The target is Stage II sporulation protein AA (anti-sigma F factor antagonist) from Paenibacillus.

Target sequence: MSLRIRTEGPALIIDFAGAVDQHAEERYLRHRDWRQGLGDGRRTLILNFSEMSFIHITGITMLVRLAQYGEEGQYQTFAYGLSEQYHKLFRLIGLTQHMMIYPDEYTLMRRLKSLEEIS

Starting binder sequence: MNSEELKKGIKIILKALKYYKKNGKKEKLKKVIKEAKKIFKKKGIKALGKDAEELVDILKKLIDDEPLSEDDLDVLIDFLENNKDELDKQ

Backbone model:
């Protein structure tokens, strides 16, 4: 599995590739204290699952923790790129209570721009 | 990490979910899920066992609220079977 962290305007984006498990946290995510925020005043975390092939049990709990850290870190979590099957799984197990799911990056970015104009 | 206890608990949950899908008896599923949680606690393996315990708590809440559709059960069963198969490779 591999993971890339990038920025796109006001958002921090995590690109997941391959099997999502505890190694994502151990190798890539643990170096940052997410409870202190995303840095540079960013308030938007985006999880891109477009290249995810599989999710382990340990990957689910890691994603829940990451999204829940947004309360202290003052950020909201969004996601895109889920297959229909994984969207059903995320909804069924309650992950969608911690993140807002969109079909693709374009739709999500358009929505985020609209939300910024309202506030 | 001792993946054998995680796999054992997953197998028990899978058997109970398949039985529930066939017979519709929710109380037996609830009992087996509680037993699986005890298995995950037994070895004191915090990192992997704690994640499995959280999954069990999610499943228990899901089952308590409403009857699961056949599609919902298939999603859960497929997810758990894939995780079991991945553990068999390790």
């Amino acid at each position: 599995m591999s993971l890339r962290i990038r920025t796109e305007g006001p958002a921090l984006i995590i690109d997941f590739a391959g099997a999502v498990d505890q190694h994502a946290e151990e190798r890539y995510l643990r170096h940052r204290d997410w409870r202190q925020g995303l840095g540079d005043g960013r308030r938007t975390l985006i999880l891109n699952f477009s290249e995810m092939s599989f999710i382990h049990i340990t990957g689910i709990t890691m994603l829940v923790r990451l999204a829940q850290y947004g309360e202290e870190g003052q950020y909201q979590t969004f996601a895109y790129g889920l297959s229909e099957q994984y969207h059903k799984l995320f909804r069924l197990i309650g992950l969608t209570q911690h993140m807002m799911i969109y079909p693709d990056e374009y739709t999500l970015m358009r929505r985020l721009k609209s939300l910024e104009e309202i506030s | 990490m001792n993946s054998e206890e995680l796999k054992k608990g997953i197998k028990i949950i899978l058997k109970a979910l398949k039985y529930y899908k066939k017979n519709g008896k929710k109380e037996k599923l609830k009992k087996v899920i509680k037993e699986a949680k005890k298995i995950f606690k037994k070895k004191g393996i915090k990192a992997l066992g704690k994640d499995a315990e959280e999954l069990v708590d999610i499943l228990k809440k899901l089952i308590d609220d409403e009857p699961l559709s056949e599609d919902d059960l298939d999603v859960l069963i497929d997810f758990l079977e894939n995780n079991k198969d991945e553990l068999d490779k390790q």

Every structure here is computed, and the effect of each change is inferred from those predictions rather than measured.

Problem: How does the starting binder fare with p.Ala47Lys, p.Asp51Ala and p.Asn82Gly?

Solution: It comes out ahead in the prediction. In binder helix 3, Lys47 gains a contact with target Gln22 and a salt bridge to target Glu26. Ala51 gives up the aspartate's hydrogen bond to target Thr61 and salt bridge to Arg65, but stays against both Thr58 and Thr61 and adds Ile57. A small nonpolar group may suit that spot. In helix 4, Gly82 lets go of target Phe54. No single change can be credited, and all three enter the running best.

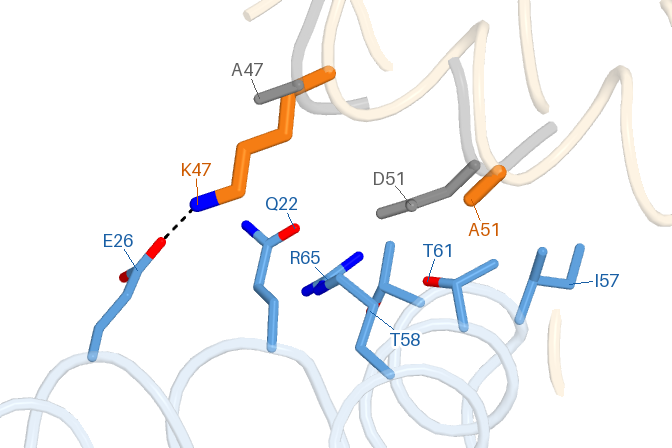
p.Asp51Ala and p.Ala47Lys near target Gln22, Glu26, Ile57, Thr58, Thr61 and Arg65, with old side chains gray, new ones orange and target residues blue. Dashes in these pictures mark polar contacts in a single prediction; only those that persist from model to model count as bonds in the text.

Problem: What happens with p.Leu76Asp, p.Asn83Lys and p.Glu86Val, all in helix 4?

Solution: The mutant is far less likely to bind, by the model, and cannot be placed reliably. In the running best, Leu76 rests on target Leu92, Glu86 touches target Phe54, and Asn83 meets target His56 and Ile57, hydrogen bonding to the latter's backbone. Burying a charge against leucine or losing that bond could each be costly.

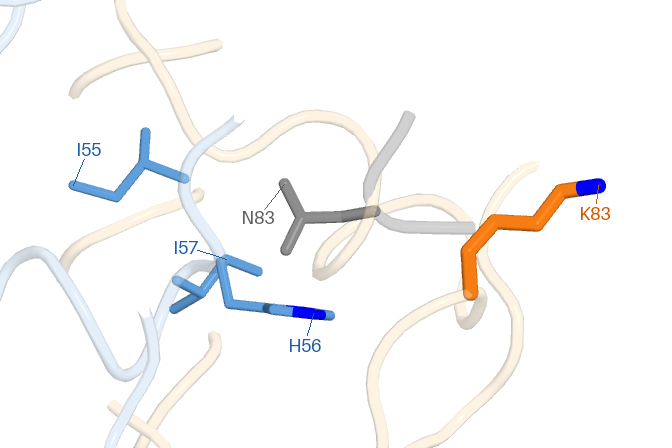
p.Asn83Lys laid onto the earlier design's pose, beside target Ile55, His56 and Ile57.

Problem: What do p.Lys47Arg, p.Glu54Gln and p.Asp72Glu do?

Solution: Together they are predicted to be neutral, so the running best stays. Binder Arg47 shifts the salt bridge from target Glu26 to Glu25 and approaches the like-charged Arg65. Gln54 still meets target Thr61, and Glu72 still meets target Leu92, as suits such conservative replacements.

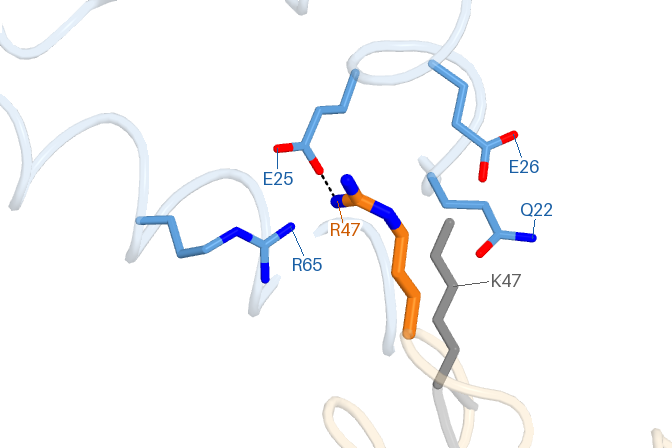
p.Lys47Arg with target Gln22, Glu25, Glu26 and Arg65.

Problem: How does the binder respond to p.Met1Ser and p.Leu62Val?

Solution: The pair is predicted to be tolerated, without gain. The binder's first residue has no lasting target contact in either form. In helix 3, Leu62 lies against target Leu92, whereas the shorter valine only grazes Leu92 and Ile93, a loosening that seems affordable here.

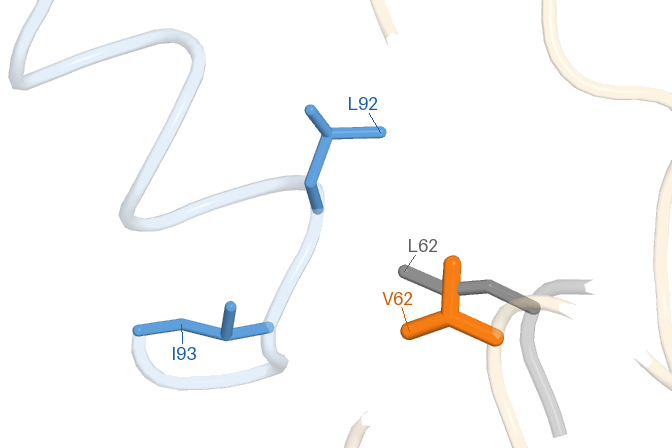
p.Leu62Val beside target Leu92 and Ile93.

Problem: What follows from p.Ile10Trp with p.Asp72Val?

Solution: The combination is predicted to be severely damaging, leaving no trustworthy placement. Ile10, in binder helix 1, had touched target Ile57, and Asp72 had touched target Leu92. Tryptophan may be too bulky, or valine may sit poorly in helix 4; the two cannot be separated.

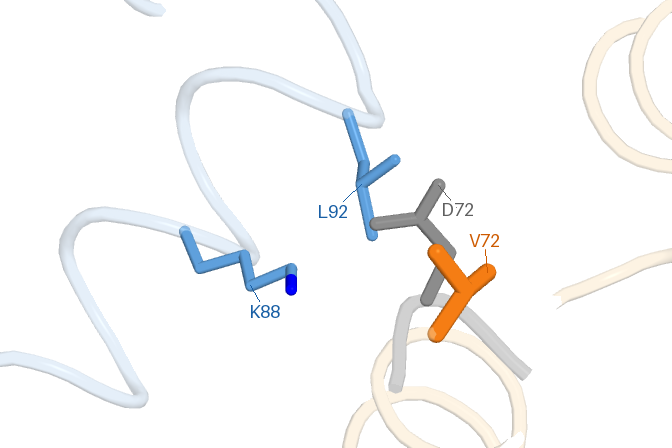
p.Asp72Val near target Lys88 and Leu92.

Problem: Where do p.Leu48Asn and p.Glu54Ser leave the design?

Solution: It falls far behind in the prediction, and its position on the target becomes uncertain. Binder Leu48 had only brushed target Thr58, while Glu54 lay against target Thr61. Glutamine kept that contact, but serine may be too short. Both new residues are also weaker helix formers, which could unsettle helix 3.

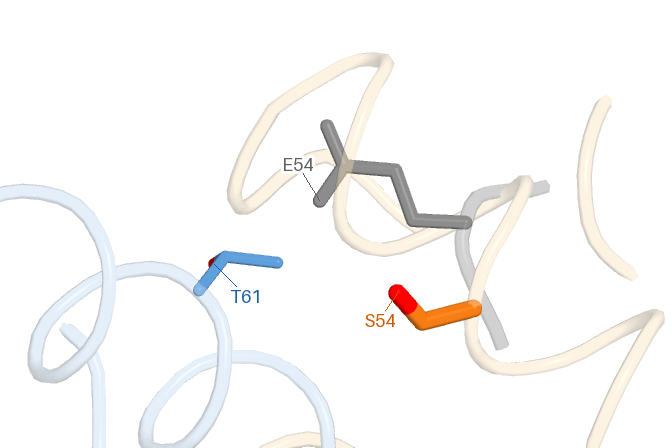
p.Glu54Ser laid onto the earlier design's pose, beside target Thr61.

Problem: What is the effect of p.Ile10Leu and p.Pro67Asp?

Solution: This mutant is computed to be favorable and becomes the running best, carrying both changes forward. Binder Leu10 touches target Ile57 just as isoleucine did, and loop position 67 stays clear of the target. These contacts do not explain the gain, though leucine's greater liking for helices might contribute.

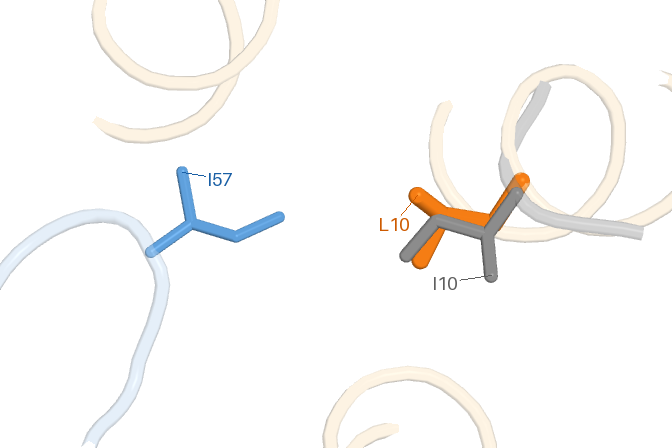
p.Ile10Leu beside target Ile57.

Problem: How do two valines, p.Ala51Val and p.Leu76Val, fare?

Solution: They are predicted to be strongly deleterious. Binder Val51 keeps alanine's contacts with target Ile57 and Thr58, but Val76 scarcely reaches target Leu92. Two links present in the running best also vanish: Lys47's salt bridge, now with target Glu25, and Asn83's hydrogen bond to the target Ile55 backbone. Extra bulk at 51 and shorter reach at 76 may shift the binder.

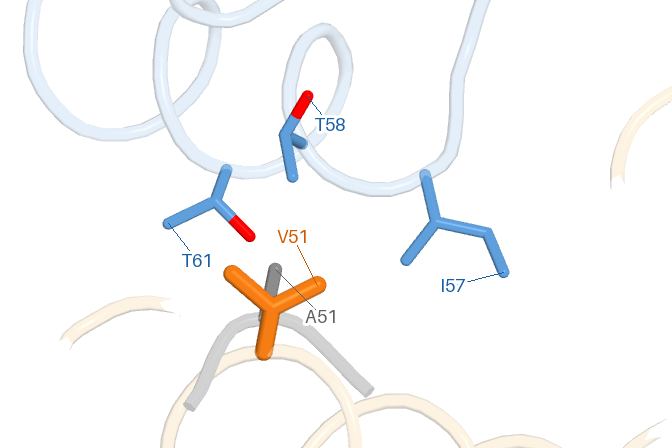
p.Ala51Val with target Ile57, Thr58 and Thr61.

Problem: What comes of p.Leu62Val, p.Asp64Leu and p.Glu86Ala?

Solution: The mutant comes out behind in the prediction. Binder Val62 again loosens its hold on target Leu92. Glu86 had met target Phe54 and His56, while alanine just skims Phe54. Position 64 makes no regular target contact. Since Val62 was tolerated earlier, small losses may be adding up, or Leu64 may disturb the binder itself.

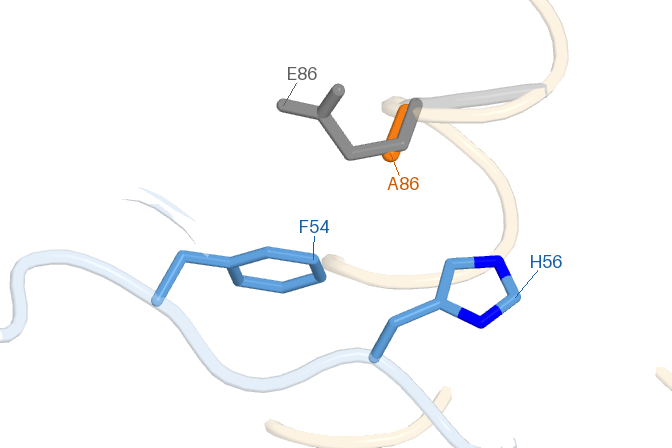
p.Glu86Ala near target Phe54 and His56.

Problem: What about p.Leu6Met and p.Leu59Ile?

Solution: The prediction is essentially level with the running best. Met6, in binder helix 1, makes a faint new contact with target Ile57, and position 59 remains off the interface. Binder Glu54 loses target Thr61, and Asn83 loses its bond to the target Ile55 backbone, so neither link appears indispensable.

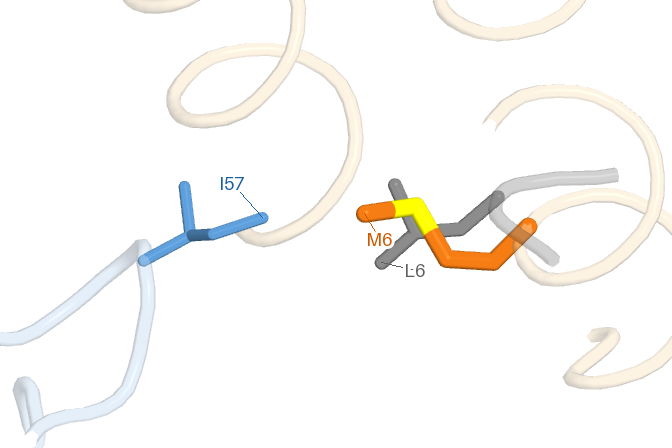
p.Leu6Met near target Ile57.

Problem: How does the binder take p.Lys47Glu and p.Gly82Ile?

Solution: These changes are predicted to be tolerated but bring no advantage. Reversing the charge at binder position 47 removes both the salt bridge to target Glu25 and the close approach to Arg65, leaving a light touch on Gln22. Ile82 settles against target Phe54, which Asn83 releases. Gains and losses may cancel, or the salt bridge may matter little.

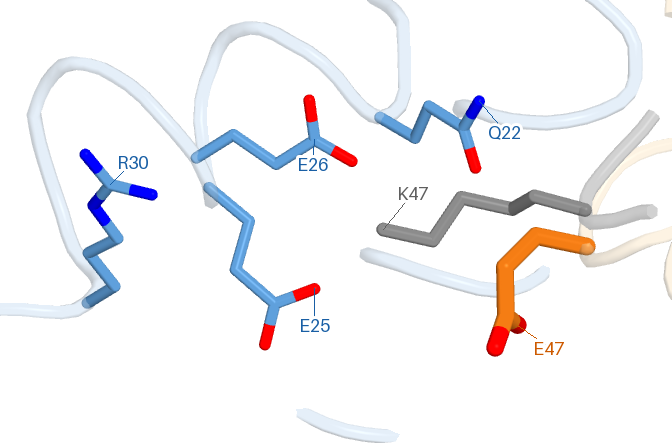
p.Lys47Glu with target Gln22, Glu25, Glu26 and Arg30.

Problem: What results from p.Lys8Glu and p.Asn83Gln?

Solution: The model finds the mutant about as likely to bind as the running best. Binder position 8 is off the interface. Gln83 preserves asparagine's contacts with target Phe54, His56 and Ile57 and its hydrogen bonds to the Ile55 and Ile57 backbone, so the longer amide seems to do the same job. Nearby, target Ile57 trades binder Leu55 for Leu6 and Leu48.

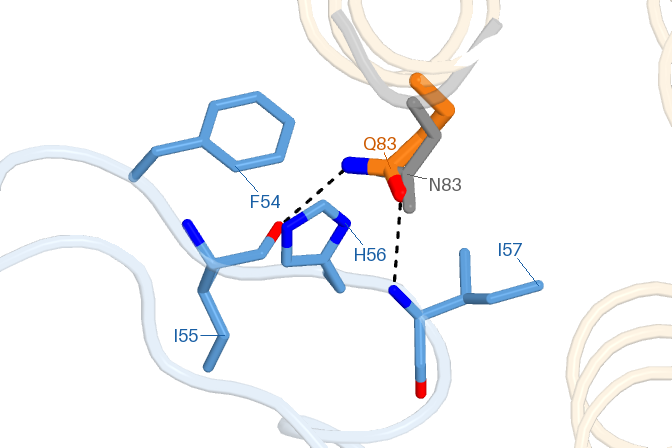
p.Asn83Gln with target Phe54, Ile55, His56 and Ile57.

Problem: And if p.Asn83Gln is paired with p.Glu86Ala?

Solution: This pairing is predicted to be neutral and is not kept. Binder Gln83 again holds both backbone hydrogen bonds. Ala86 loses target His56 but retains Phe54, suggesting that glutamate is optional here and was not solely responsible for the earlier decline involving Ala86.

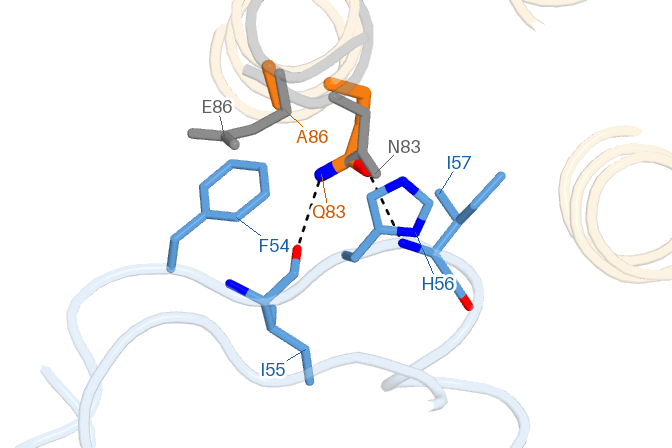
p.Asn83Gln and p.Glu86Ala with target Phe54, Ile55, His56 and Ile57.

Problem: What do p.Val75His and p.Phe79Leu do in helix 4?

Solution: They are computed to be highly unfavorable, with no dependable arrangement of the complex. Binder Val75 had nestled against target Lys88, Leu89 and Leu92, while Phe79 spanned target Ile55, Ile57, Ile60 and Leu89. A polar ring probably suits this greasy surface poorly, and leucine may underfill the space that phenylalanine occupied.

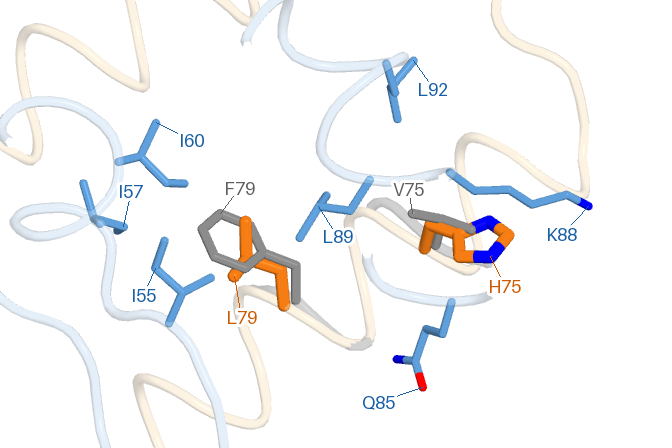
p.Phe79Leu and p.Val75His with target Ile55, Ile57, Ile60, Gln85, Lys88, Leu89 and Leu92.

Problem: How do p.Lys47Ala, p.Asp72Glu and p.Asn83Ile compare with the running best?

Solution: By the model, the mutant is less likely to bind. Binder Ala47 drops the salt bridge to target Glu25, and Glu72 keeps target Leu92. Ile83 still touches target Phe54 and Ile57 but loses His56 and both backbone hydrogen bonds. Because Glu72 and the loss of that salt bridge were tolerated before, the missing amide at 83 is the likeliest cause.

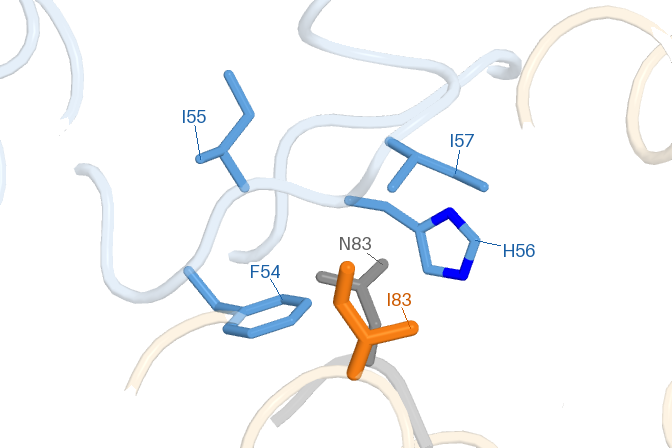
p.Asn83Ile with target Phe54, Ile55, His56 and Ile57.

Problem: What happens when helix 3 receives p.Ala52Glu and p.Leu55Tyr?

Solution: The prediction puts this mutant far behind. Binder Glu52 brushes target Thr58 as well as Ile57, and Tyr55 extends beyond leucine's contact with target Ile57 to reach Ile60. Meanwhile binder Ala51 loses Ile57, and Lys47 loses its salt bridge. The larger, more polar side chains may crowd this nonpolar patch and displace the helix.

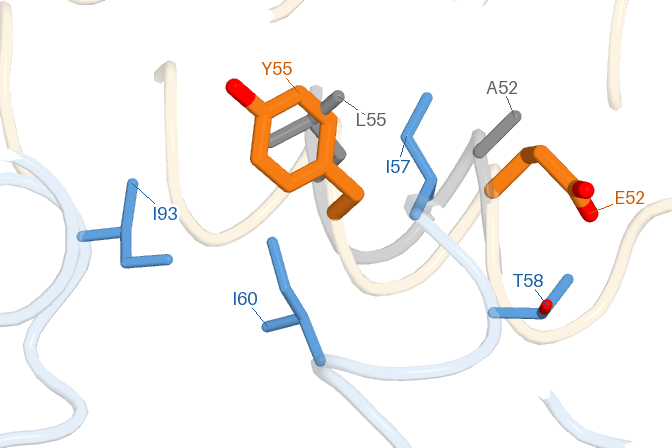
p.Leu55Tyr and p.Ala52Glu with target Ile57, Thr58, Ile60 and Ile93.

Problem: How does p.Ala51Val fare alongside p.Asp72Gly?

Solution: A large deleterious effect is predicted. Binder Val51 adds target Thr61 to its contacts, but Glu54 loses that threonine and Lys47 loses target Glu25. Gly72 has almost no contact with target Leu92 and may weaken helix 4. Both Val51 mutants fare badly, which hints that branching is unwelcome there, though neither isolates it.

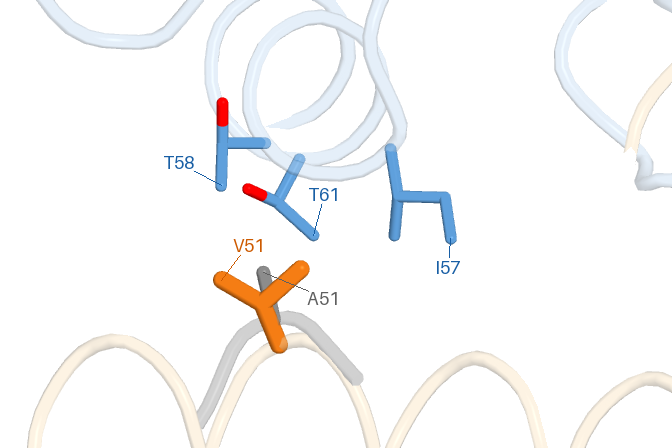
p.Ala51Val beside target Ile57, Thr58 and Thr61.

Problem: What is the outcome of p.Ile58Leu, p.Leu76Val and p.Asn83His?

Solution: The mutant is much less likely to bind, by the model. Binder Leu58 draws back from target Ile93, and Val76 from target Leu92. His83 keeps the hydrogen bond to the target Ile57 backbone but not the one to Ile55, and Lys47's salt bridge disappears. Weakening both sides of the interface at once probably explains the drop.

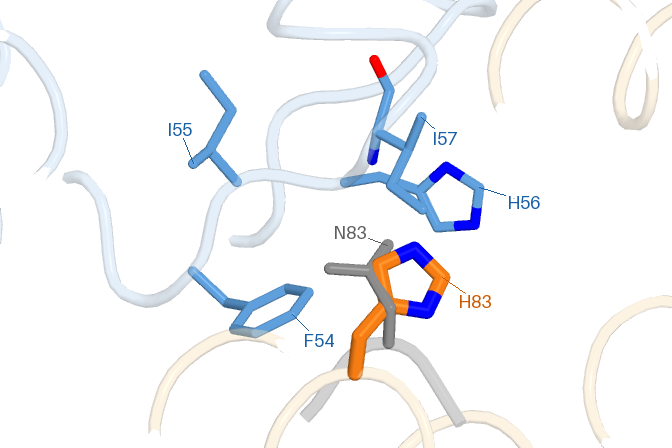
p.Asn83His with target Phe54, Ile55, His56 and Ile57.

The best design overall carries p.Ile10Leu, p.Ala47Lys, p.Asp51Ala, p.Pro67Asp and p.Asn82Gly. It comes out far ahead of the start in the prediction, and its interface is modelled with confidence.

Final binder sequence: MNSEELKKGLKIILKALKYYKKNGKKEKLKKVIKEAKKIFKKKGIKKLGKAAEELVDILKKLIDDEDLSEDDLDVLIDFLEGNKDELDKQ

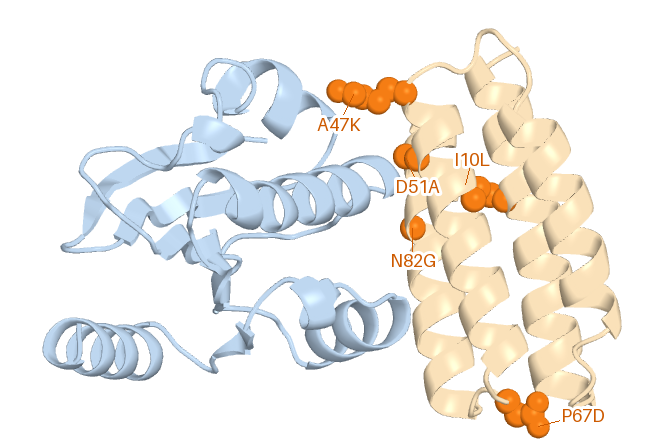
The final complex, with the target pale blue, the binder pale orange and side chains that differ from the start as orange spheres.

For this target, the predictions favor a close nonpolar fit from binder helices 3 and 4. Binder Leu10, Ala51 and Leu55 surround target Ile57, Phe79 spans target Ile55, Ile57, Ile60 and Leu89, and Ile58 meets target Ile93. Binder Leu62, Val75 and Leu76 cover target Leu92. Position 83 appears to want an amide, asparagine or glutamine, for hydrogen bonds to the target's Ile55 and Ile57 backbone.

The edges look more forgiving. Binder position 54 accepts glutamate or glutamine beside target Thr61, position 72 accepts either acidic residue, and positions 47, 82 and 86 allow varied side chains. Binder Asp71 forms a salt bridge with target Lys88, although its importance is untested.

The predictions argue against added bulk around target Ile57, shorter or more polar residues at binder positions 75, 76 and 79, valine or glycine at 72, and loss of the amide at 83. Each of these warnings is an inference from mutants carrying several changes at once.